# Side-chain swaps in a minibinder against a bacterial DUF1840 protein

The starting design is a helical minibinder of 66 residues that lays its first and third helices against a bacterial DUF1840 domain-containing protein.

Target sequence: MLVTFKTDSYADITMFGEDALTMLKMMGHSETVPGAILAADVPQALHWLTTALNIQKEISPPVENKDEDTNEPVVSMINRGLPLIELLTAAAKAGCNVMWE

Starting binder sequence: MKKKKKPKRDSGSPKKYMFDVLEWVRDEGADAEDAEDGIRDVREMGSPKLAKILRAAARDILARRS

Predicted starting complex, target first:
Amino acid sequence: MLVTFKTDSYADITMFGEDALTMLKMMGHSETVPGAILAADVPQALHWLTTALNIQKEISPPVENKDEDTNEPVVSMINRGLPLIELLTAAAKAGCNVMWE
Amino acid sequence: MKKKKKPKRDSGSPKKYMFDVLEWVRDEGADAEDAEDGIRDVREMGSPKLAKILRAAARDILARRS
């Protein structure tokens, strides 16, 4: 399942539904698709999402294992959230509503 | 509590109207029947996709109010 986030002030952001539900939870919103938030609520959603992702970054301690130049599953979640953070930041700055489907 | 009047369908887009209705539900005292009126209007404006979004978003807000 693919979910697309849309606002008037930024390009559409599409992600797998599993990731989208995780992001909605971090935003402090119900894990429902489709959905929408009003512009007045965007700054709070942005704050909660950013805070939650920073907490995950701190829980993933630095990897100093020498022979494991391995994947970064926690860093991947942060990286997958960056485009949505940019969308929410632009929407908050411009005073735009956000929707997803 | 007092309820403000339903948003007017002016020459704007269905998307703008959808968000006006959603604000009406969240901030201005609209109830579930009012939300259904707005959903119907969005569908009549040719956007069943936006009507589905409005239904889900309004339902979520109303559920939290109770």

From the binder's first helix, Phe19 and Leu22 cover a largely nonpolar patch around target Ala36, Leu38 and Met99, while Lys15 and Arg26 form salt bridges with target Asp8 and Asp41. From the third helix, Leu50, Ile53 and Ala56 cover the surface around target Met99 and Pro34, and Asp60 and Arg64 hydrogen-bond to target Ser30.

All structures and binding outcomes here are computed, and none has been measured. Each variant is built on and compared with the best design so far, called the template.

## Glu23→Ala/Lys49→Glu

Binder Glu23 rests on target Leu38, and Lys49, in the third helix, grazes target Glu101. All told, the variant is predicted to bind about as well as the template, which stays. Ala23 still reaches Leu38, suggesting that this contact needs no long side chain. Glu49 brings a negative charge near Glu101, with no evident net cost for the pair.

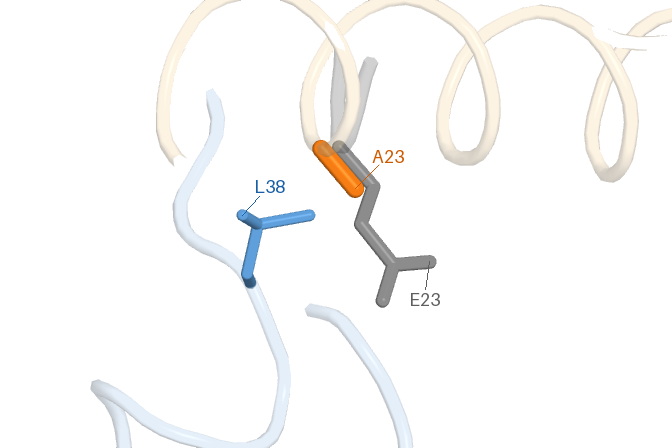
Glu23→Ala beside target Leu38, with the old side chain in gray, the new one in orange and the target in blue. Each close-up shows one of several predicted models, with close polar atoms joined by dashes; a bond that most other predictions lack is treated as absent in the text.

## Lys15→Phe/Ile53→Trp

Binder Lys15 pairs with target Asp8, while Ile53 nestles among target Pro34, Met99 and Glu101. With these swaps, predicted affinity falls sharply. No reliable bound arrangement emerges, so the cause is uncertain: phenylalanine cannot keep the salt bridge, and tryptophan may be too large for isoleucine's space.

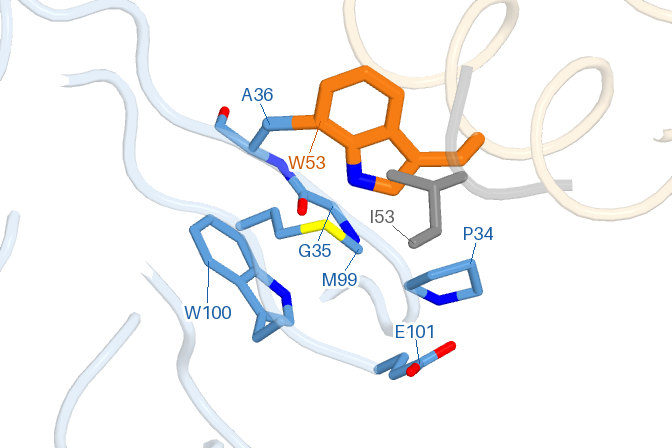
Ile53→Trp among target residues including Pro34, Met99 and Glu101.

## Glu23→Pro/Leu50→Val

Binder Glu23 touches target Leu38, and Leu50 leans on target Met99. Modelled binding deteriorates greatly after these swaps, and the binder cannot be placed with confidence. Proline lacks the backbone NH needed for helical hydrogen bonding and may distort the first helix, while the shorter valine may fall short of Met99.

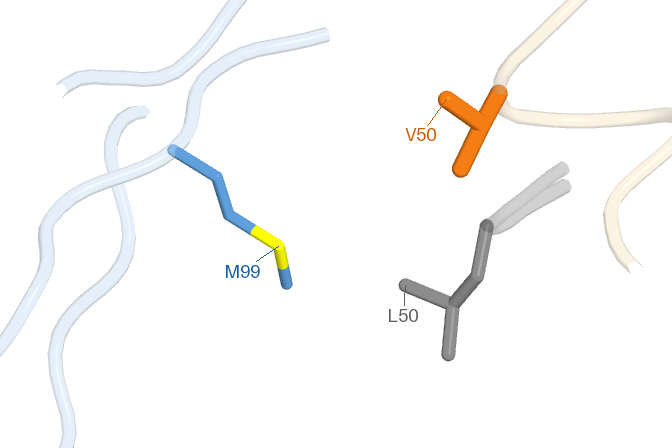
Leu50→Val near target Met99, with the variant overlaid on the template's pose.

## Phe19→Lys/Glu23→Lys/Arg64→His

Binder Phe19 spans target Ala36, Asn97, Val98 and Met99, while Glu23 and Arg64 meet target Leu38 and Ser30, respectively. The variant is expected to bind far more loosely than the template. Its position on the target is unresolved. A charged lysine on a largely nonpolar patch is a plausible cause, though the three swaps cannot be separated.

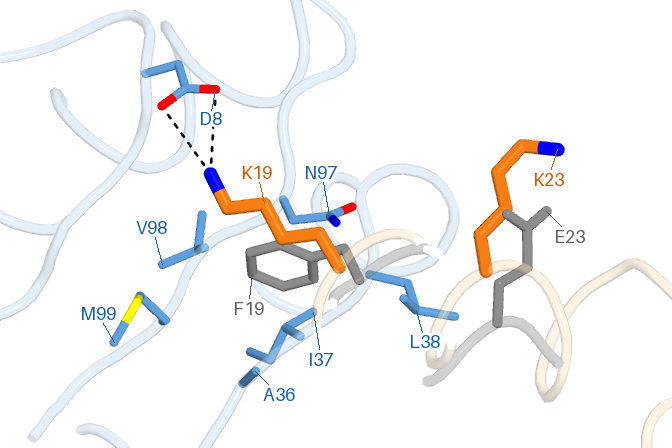
Phe19→Lys/Glu23→Lys facing target residues including Ala36, Leu38 and Met99.

## Phe19→Ile/Lys52→Leu

The binder's Phe19 ring lies across the target's strands, whereas Lys52 only brushes target Pro34. What these swaps do to predicted binding is weaken it, so the template stays. Ile19 touches target Leu38 and Asn97 but gives up Ala36, Val98 and Met99, and Leu52 remains marginal. Contacts along the third helix also shift, with binder Ala56 leaving Pro34. Being hydrophobic may not suffice at position 19, where a flat ring seems to fit better.

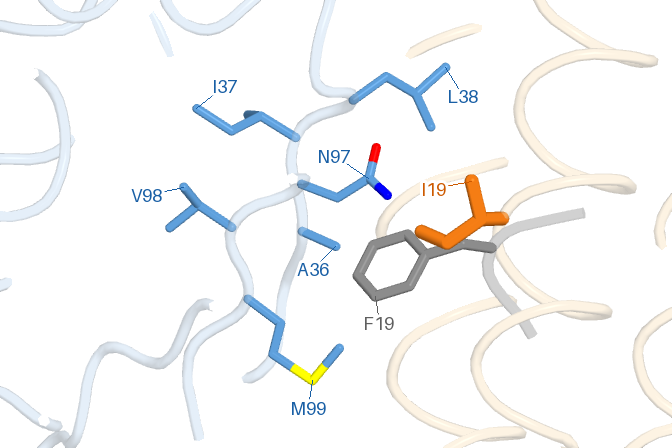
Phe19→Ile with target Ala36 to Leu38 and Asn97 to Met99.

## Lys15→Arg/Glu28→Asp/Arg65→Leu

Binder Lys15 forms the salt bridge to target Asp8. Glu28, in a binder loop, and Arg65, in the third helix, make no lasting contact. All told, the variant is predicted to bind more strongly, and it becomes the template. Arg15 keeps the bridge and also lies against target Met99. Its broad guanidinium group may help it serve both partners, although the two swaps outside the interface could contribute.

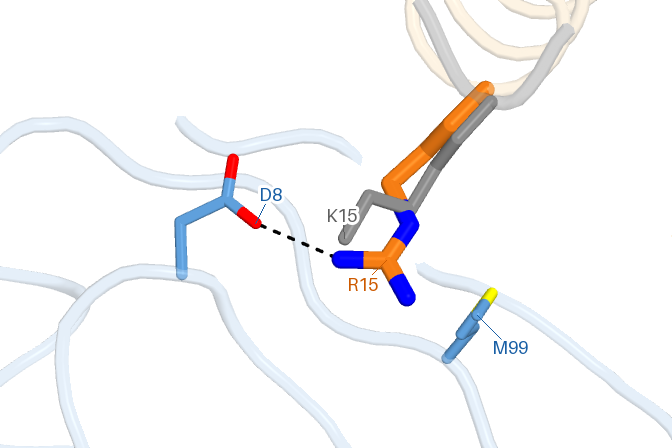
Lys15→Arg with target Asp8 and Met99.

## Met18→Lys/Glu23→Asp

In the binder's first helix, Met18 skims target Met99 and Glu23 rests on target Leu38. Once the binder is modified in this way, its computed affinity drops steeply, and no trustworthy complex is found. Lysine may put charge where the fold or interface prefers a nonpolar group, and aspartate is both shorter and a poorer helix former than glutamate.

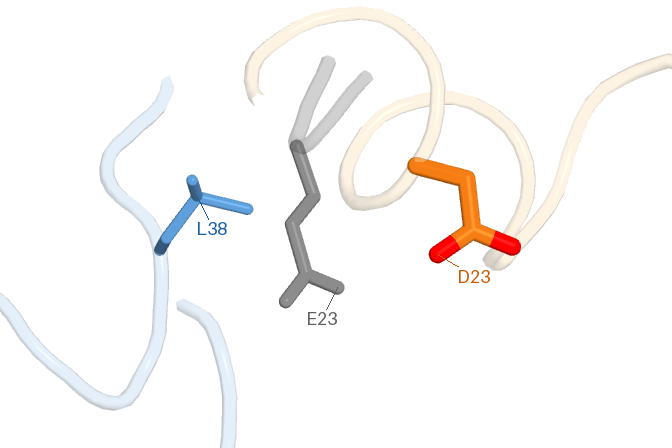
Glu23→Asp beside target Leu38, with the variant superimposed on the template's pose.

## Glu23→Ala/Lys52→Arg/Ile53→Phe

Binder Glu23 meets target Leu38, Lys52 grazes target Pro34, and Ile53 fits against target Pro34, Gly35, Met99 and Glu101. Predicted binding becomes much worse after these swaps. Ala23 keeps its contact, Arg52 finds no steady partner, and Phe53 trades Glu101 for target Ala36. Binder Phe19, Leu22 and Leu50 lose target Val98, Leu38 and Met99, respectively, as though the larger ring were propping the surfaces apart.

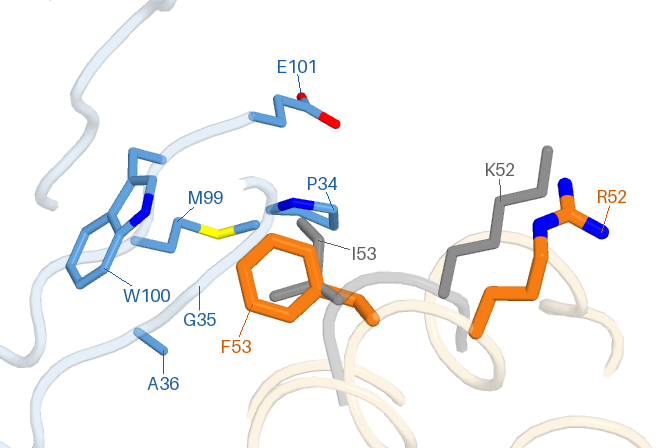
Lys52→Arg/Ile53→Phe near target residues including Pro34, Ala36 and Met99.

## Ile53→Lys/Ala56→Tyr

Binder Ile53 and Ala56 both touch target Pro34, with Ile53 extending to the neighbouring strands. This variant is predicted to hold the target far more loosely than the template does, and it has no well-defined placement. Lysine could in principle pair with target Glu101, but burying its charge may cost more than that returns. Tyrosine may also crowd the target loop.

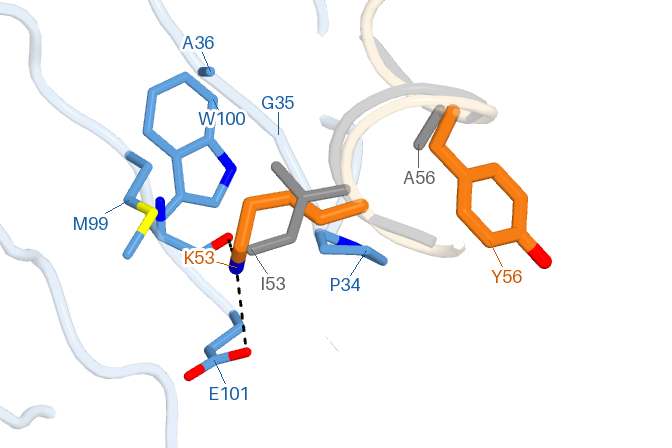
Ile53→Lys/Ala56→Tyr opposite target residues including Pro34, Met99 and Glu101.

## Phe19→Leu/Asp60→His

Binder Phe19 covers the patch around target Ala36 and Met99, and Asp60 hydrogen-bonds to target Ser30. The effect on modelled binding is to weaken it severely. With no dependable structure to inspect, either the missing ring or a disturbed hydrogen bond could be responsible.

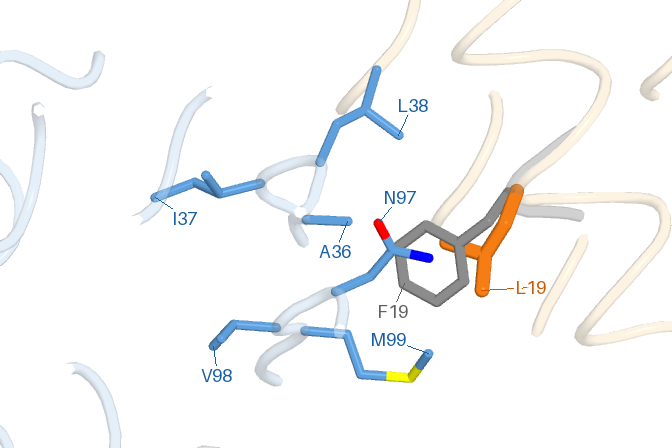
Phe19→Leu over target residues including Ala36, Asn97 and Met99.

## Ile39→Val/Lys49→Glu

Ile39, in the binder's second helix, has no regular contact with the target, and Lys49 just reaches target Glu101. All told, the variant is expected to bind more strongly, and both swaps enter the template. The contacts do not explain this: Val39 stays off the interface, Glu49 only grazes a like-charged Glu101, and binder Leu22 loosens its contact with target Leu38.

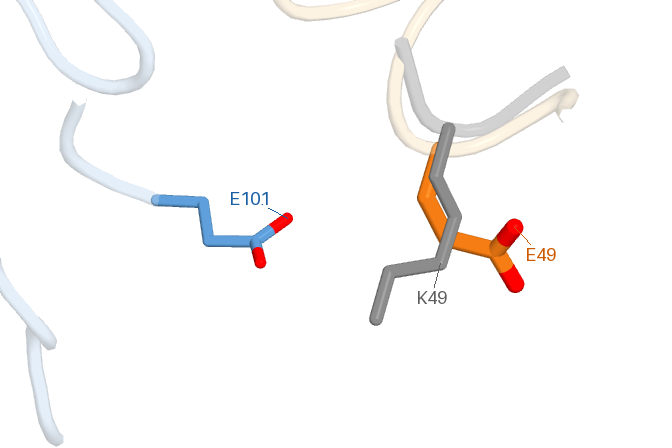
Lys49→Glu next to target Glu101.

## Glu23→Ala/Lys52→Arg/Arg64→Asn

Binder Glu23 sits on target Leu38, Lys52 brushes target Pro34, and Arg64 now only skims target His29 and Ser30. Through these swaps, predicted affinity holds roughly steady, and the template is retained. Ala23 and Arg52 touch what their predecessors did, while Asn64 hydrogen-bonds to Ser30. Since the first two swaps are tolerated here, Ile53→Phe is the likeliest cause of the earlier loss in their company.

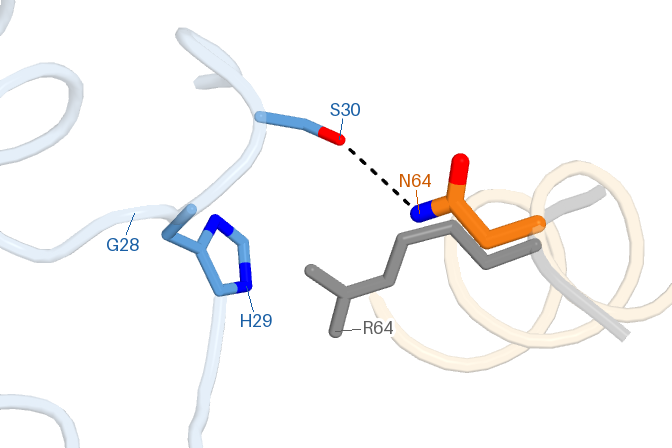
Arg64→Asn alongside target Gly28, His29 and Ser30.

## Phe19→Leu/Leu50→Met

Binder Phe19 and Leu50 press on target Met99 from different helices. Computed binding deteriorates badly after the swaps, leaving no convincing bound structure. Both variants carrying Leu19 fare poorly, which points toward the lost ring, although each has a second swap that could also do harm.

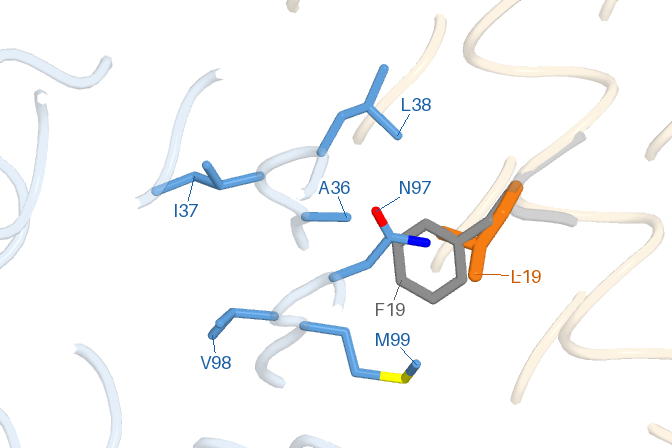
Phe19→Leu with target Ala36 to Leu38 and Asn97 to Met99.

## Glu23→Ala/Ser66→Ala

Binder Glu23 touches target Leu38, while Ser66, at the end of the binder, has no steady partner. The prediction puts this variant on par with the template, so neither swap is kept. Ala23 again preserves the Leu38 contact, supporting the idea that the carboxylate adds little. Binder Glu49 sits closer to the like charge of target Glu101.

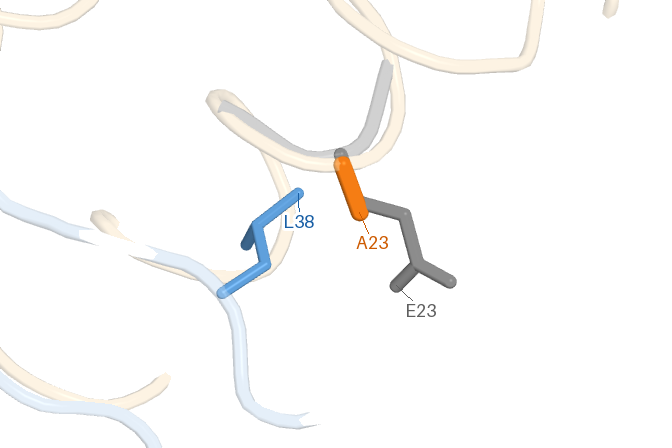
Glu23→Ala against target Leu38.

## Phe19→Ala/Leu22→Tyr/Lys52→Ala

Binder Phe19 lies across the target's strands, Leu22 lightly touches target Ala36 and Leu38, and Lys52 grazes target Pro34. What these swaps do to predicted binding is weaken it greatly. The binder's placement becomes uncertain. Alanine removes the ring at position 19, and a new ring one helical turn away apparently cannot compensate, or may itself clash.

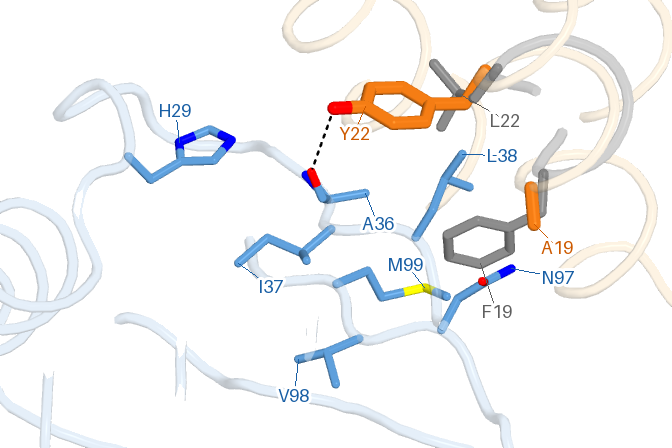
Phe19→Ala/Leu22→Tyr near target residues including Ala36, Leu38 and Met99.

## Glu23→Asp/Ala56→Arg/Arg64→Ser

Binder Glu23 and Ala56 rest on target Leu38 and Pro34, and Arg64 skims target His29 and Ser30. All told, the variant is predicted to bind far more weakly. Asp23 hardly reaches Leu38 and Ser64 loses touch, yet Arg56 keeps Pro34 and hydrogen-bonds to the backbone of target Val33, and packing grows elsewhere. The contacts explain so large a loss poorly. Asp23, common to two weak variants, may destabilize the first helix.

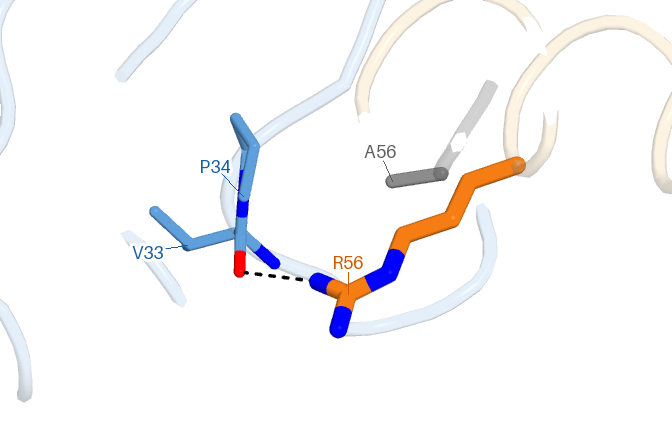
Ala56→Arg beside target Val33 and Pro34.

## Phe19→Tyr/Ala56→Gln

Binder Phe19 contacts target Ala36, Asn97, Val98 and Met99, and Ala56 contacts target Pro34. With these swaps, predicted affinity rises, and the variant becomes the template. Tyr19 keeps close contact only with Asn97, while Gln56 reaches target Thr32 as well as Pro34. Binder Leu22, Ala57 and Asp60 settle against target Leu38, Ala36 and His29, respectively. The gain may come from better seating of both helices, but neither swap can be credited alone.

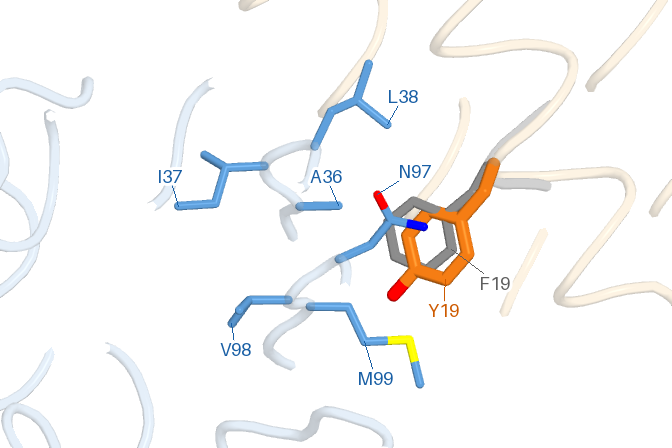
Phe19→Tyr among target residues including Ala36, Asn97 and Met99.

## The final design: Lys15→Arg/Phe19→Tyr/Glu28→Asp/Ile39→Val/Lys49→Glu/Ala56→Gln/Arg65→Leu

This last template is the best design overall. It is predicted to bind far better than the starting design, with a confidently modelled interface.

Final binder sequence: MKKKKKPKRDSGSPRKYMYDVLEWVRDDGADAEDAEDGVRDVREMGSPELAKILRQAARDILARLS

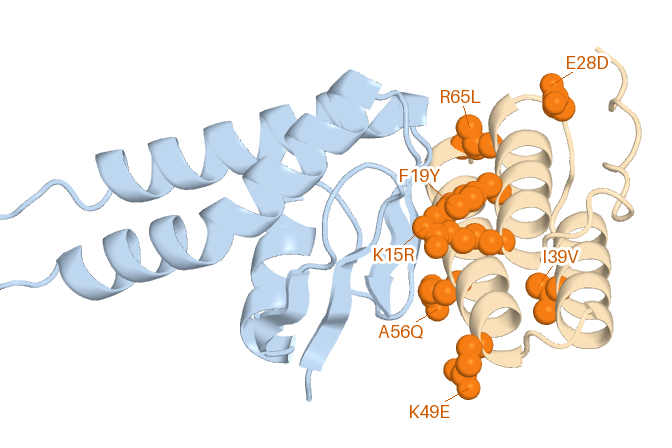
The final complex, with the target in pale blue, the binder in pale orange and side chains that differ from the start as orange spheres.

## What this target wants from a binder

On the binder's first helix, the predictions favor an aromatic ring at position 19 and leucine at 22, flanked by positive residues at 15 and 26 that pair with target Asp8 and Asp41. Position 23 accepts helix-friendly glutamate or alanine against target Leu38.

On the third helix, they favor medium-sized aliphatic side chains, with Leu50 on target Met99 and Ile53 between target Pro34 and Met99. Polar residues appear to suit the target's loop: binder Gln56 lies against Thr32 and Pro34, and Asp60 hydrogen-bonds to Ser30 and Thr32. Binder positions 49, 52 and 64 seem more permissive.

The predictions argue against losing the ring at binder position 19, adding bulk or charge at 53, and placing proline or aspartate at 23. Each of these lessons is inferred from swaps made in combination.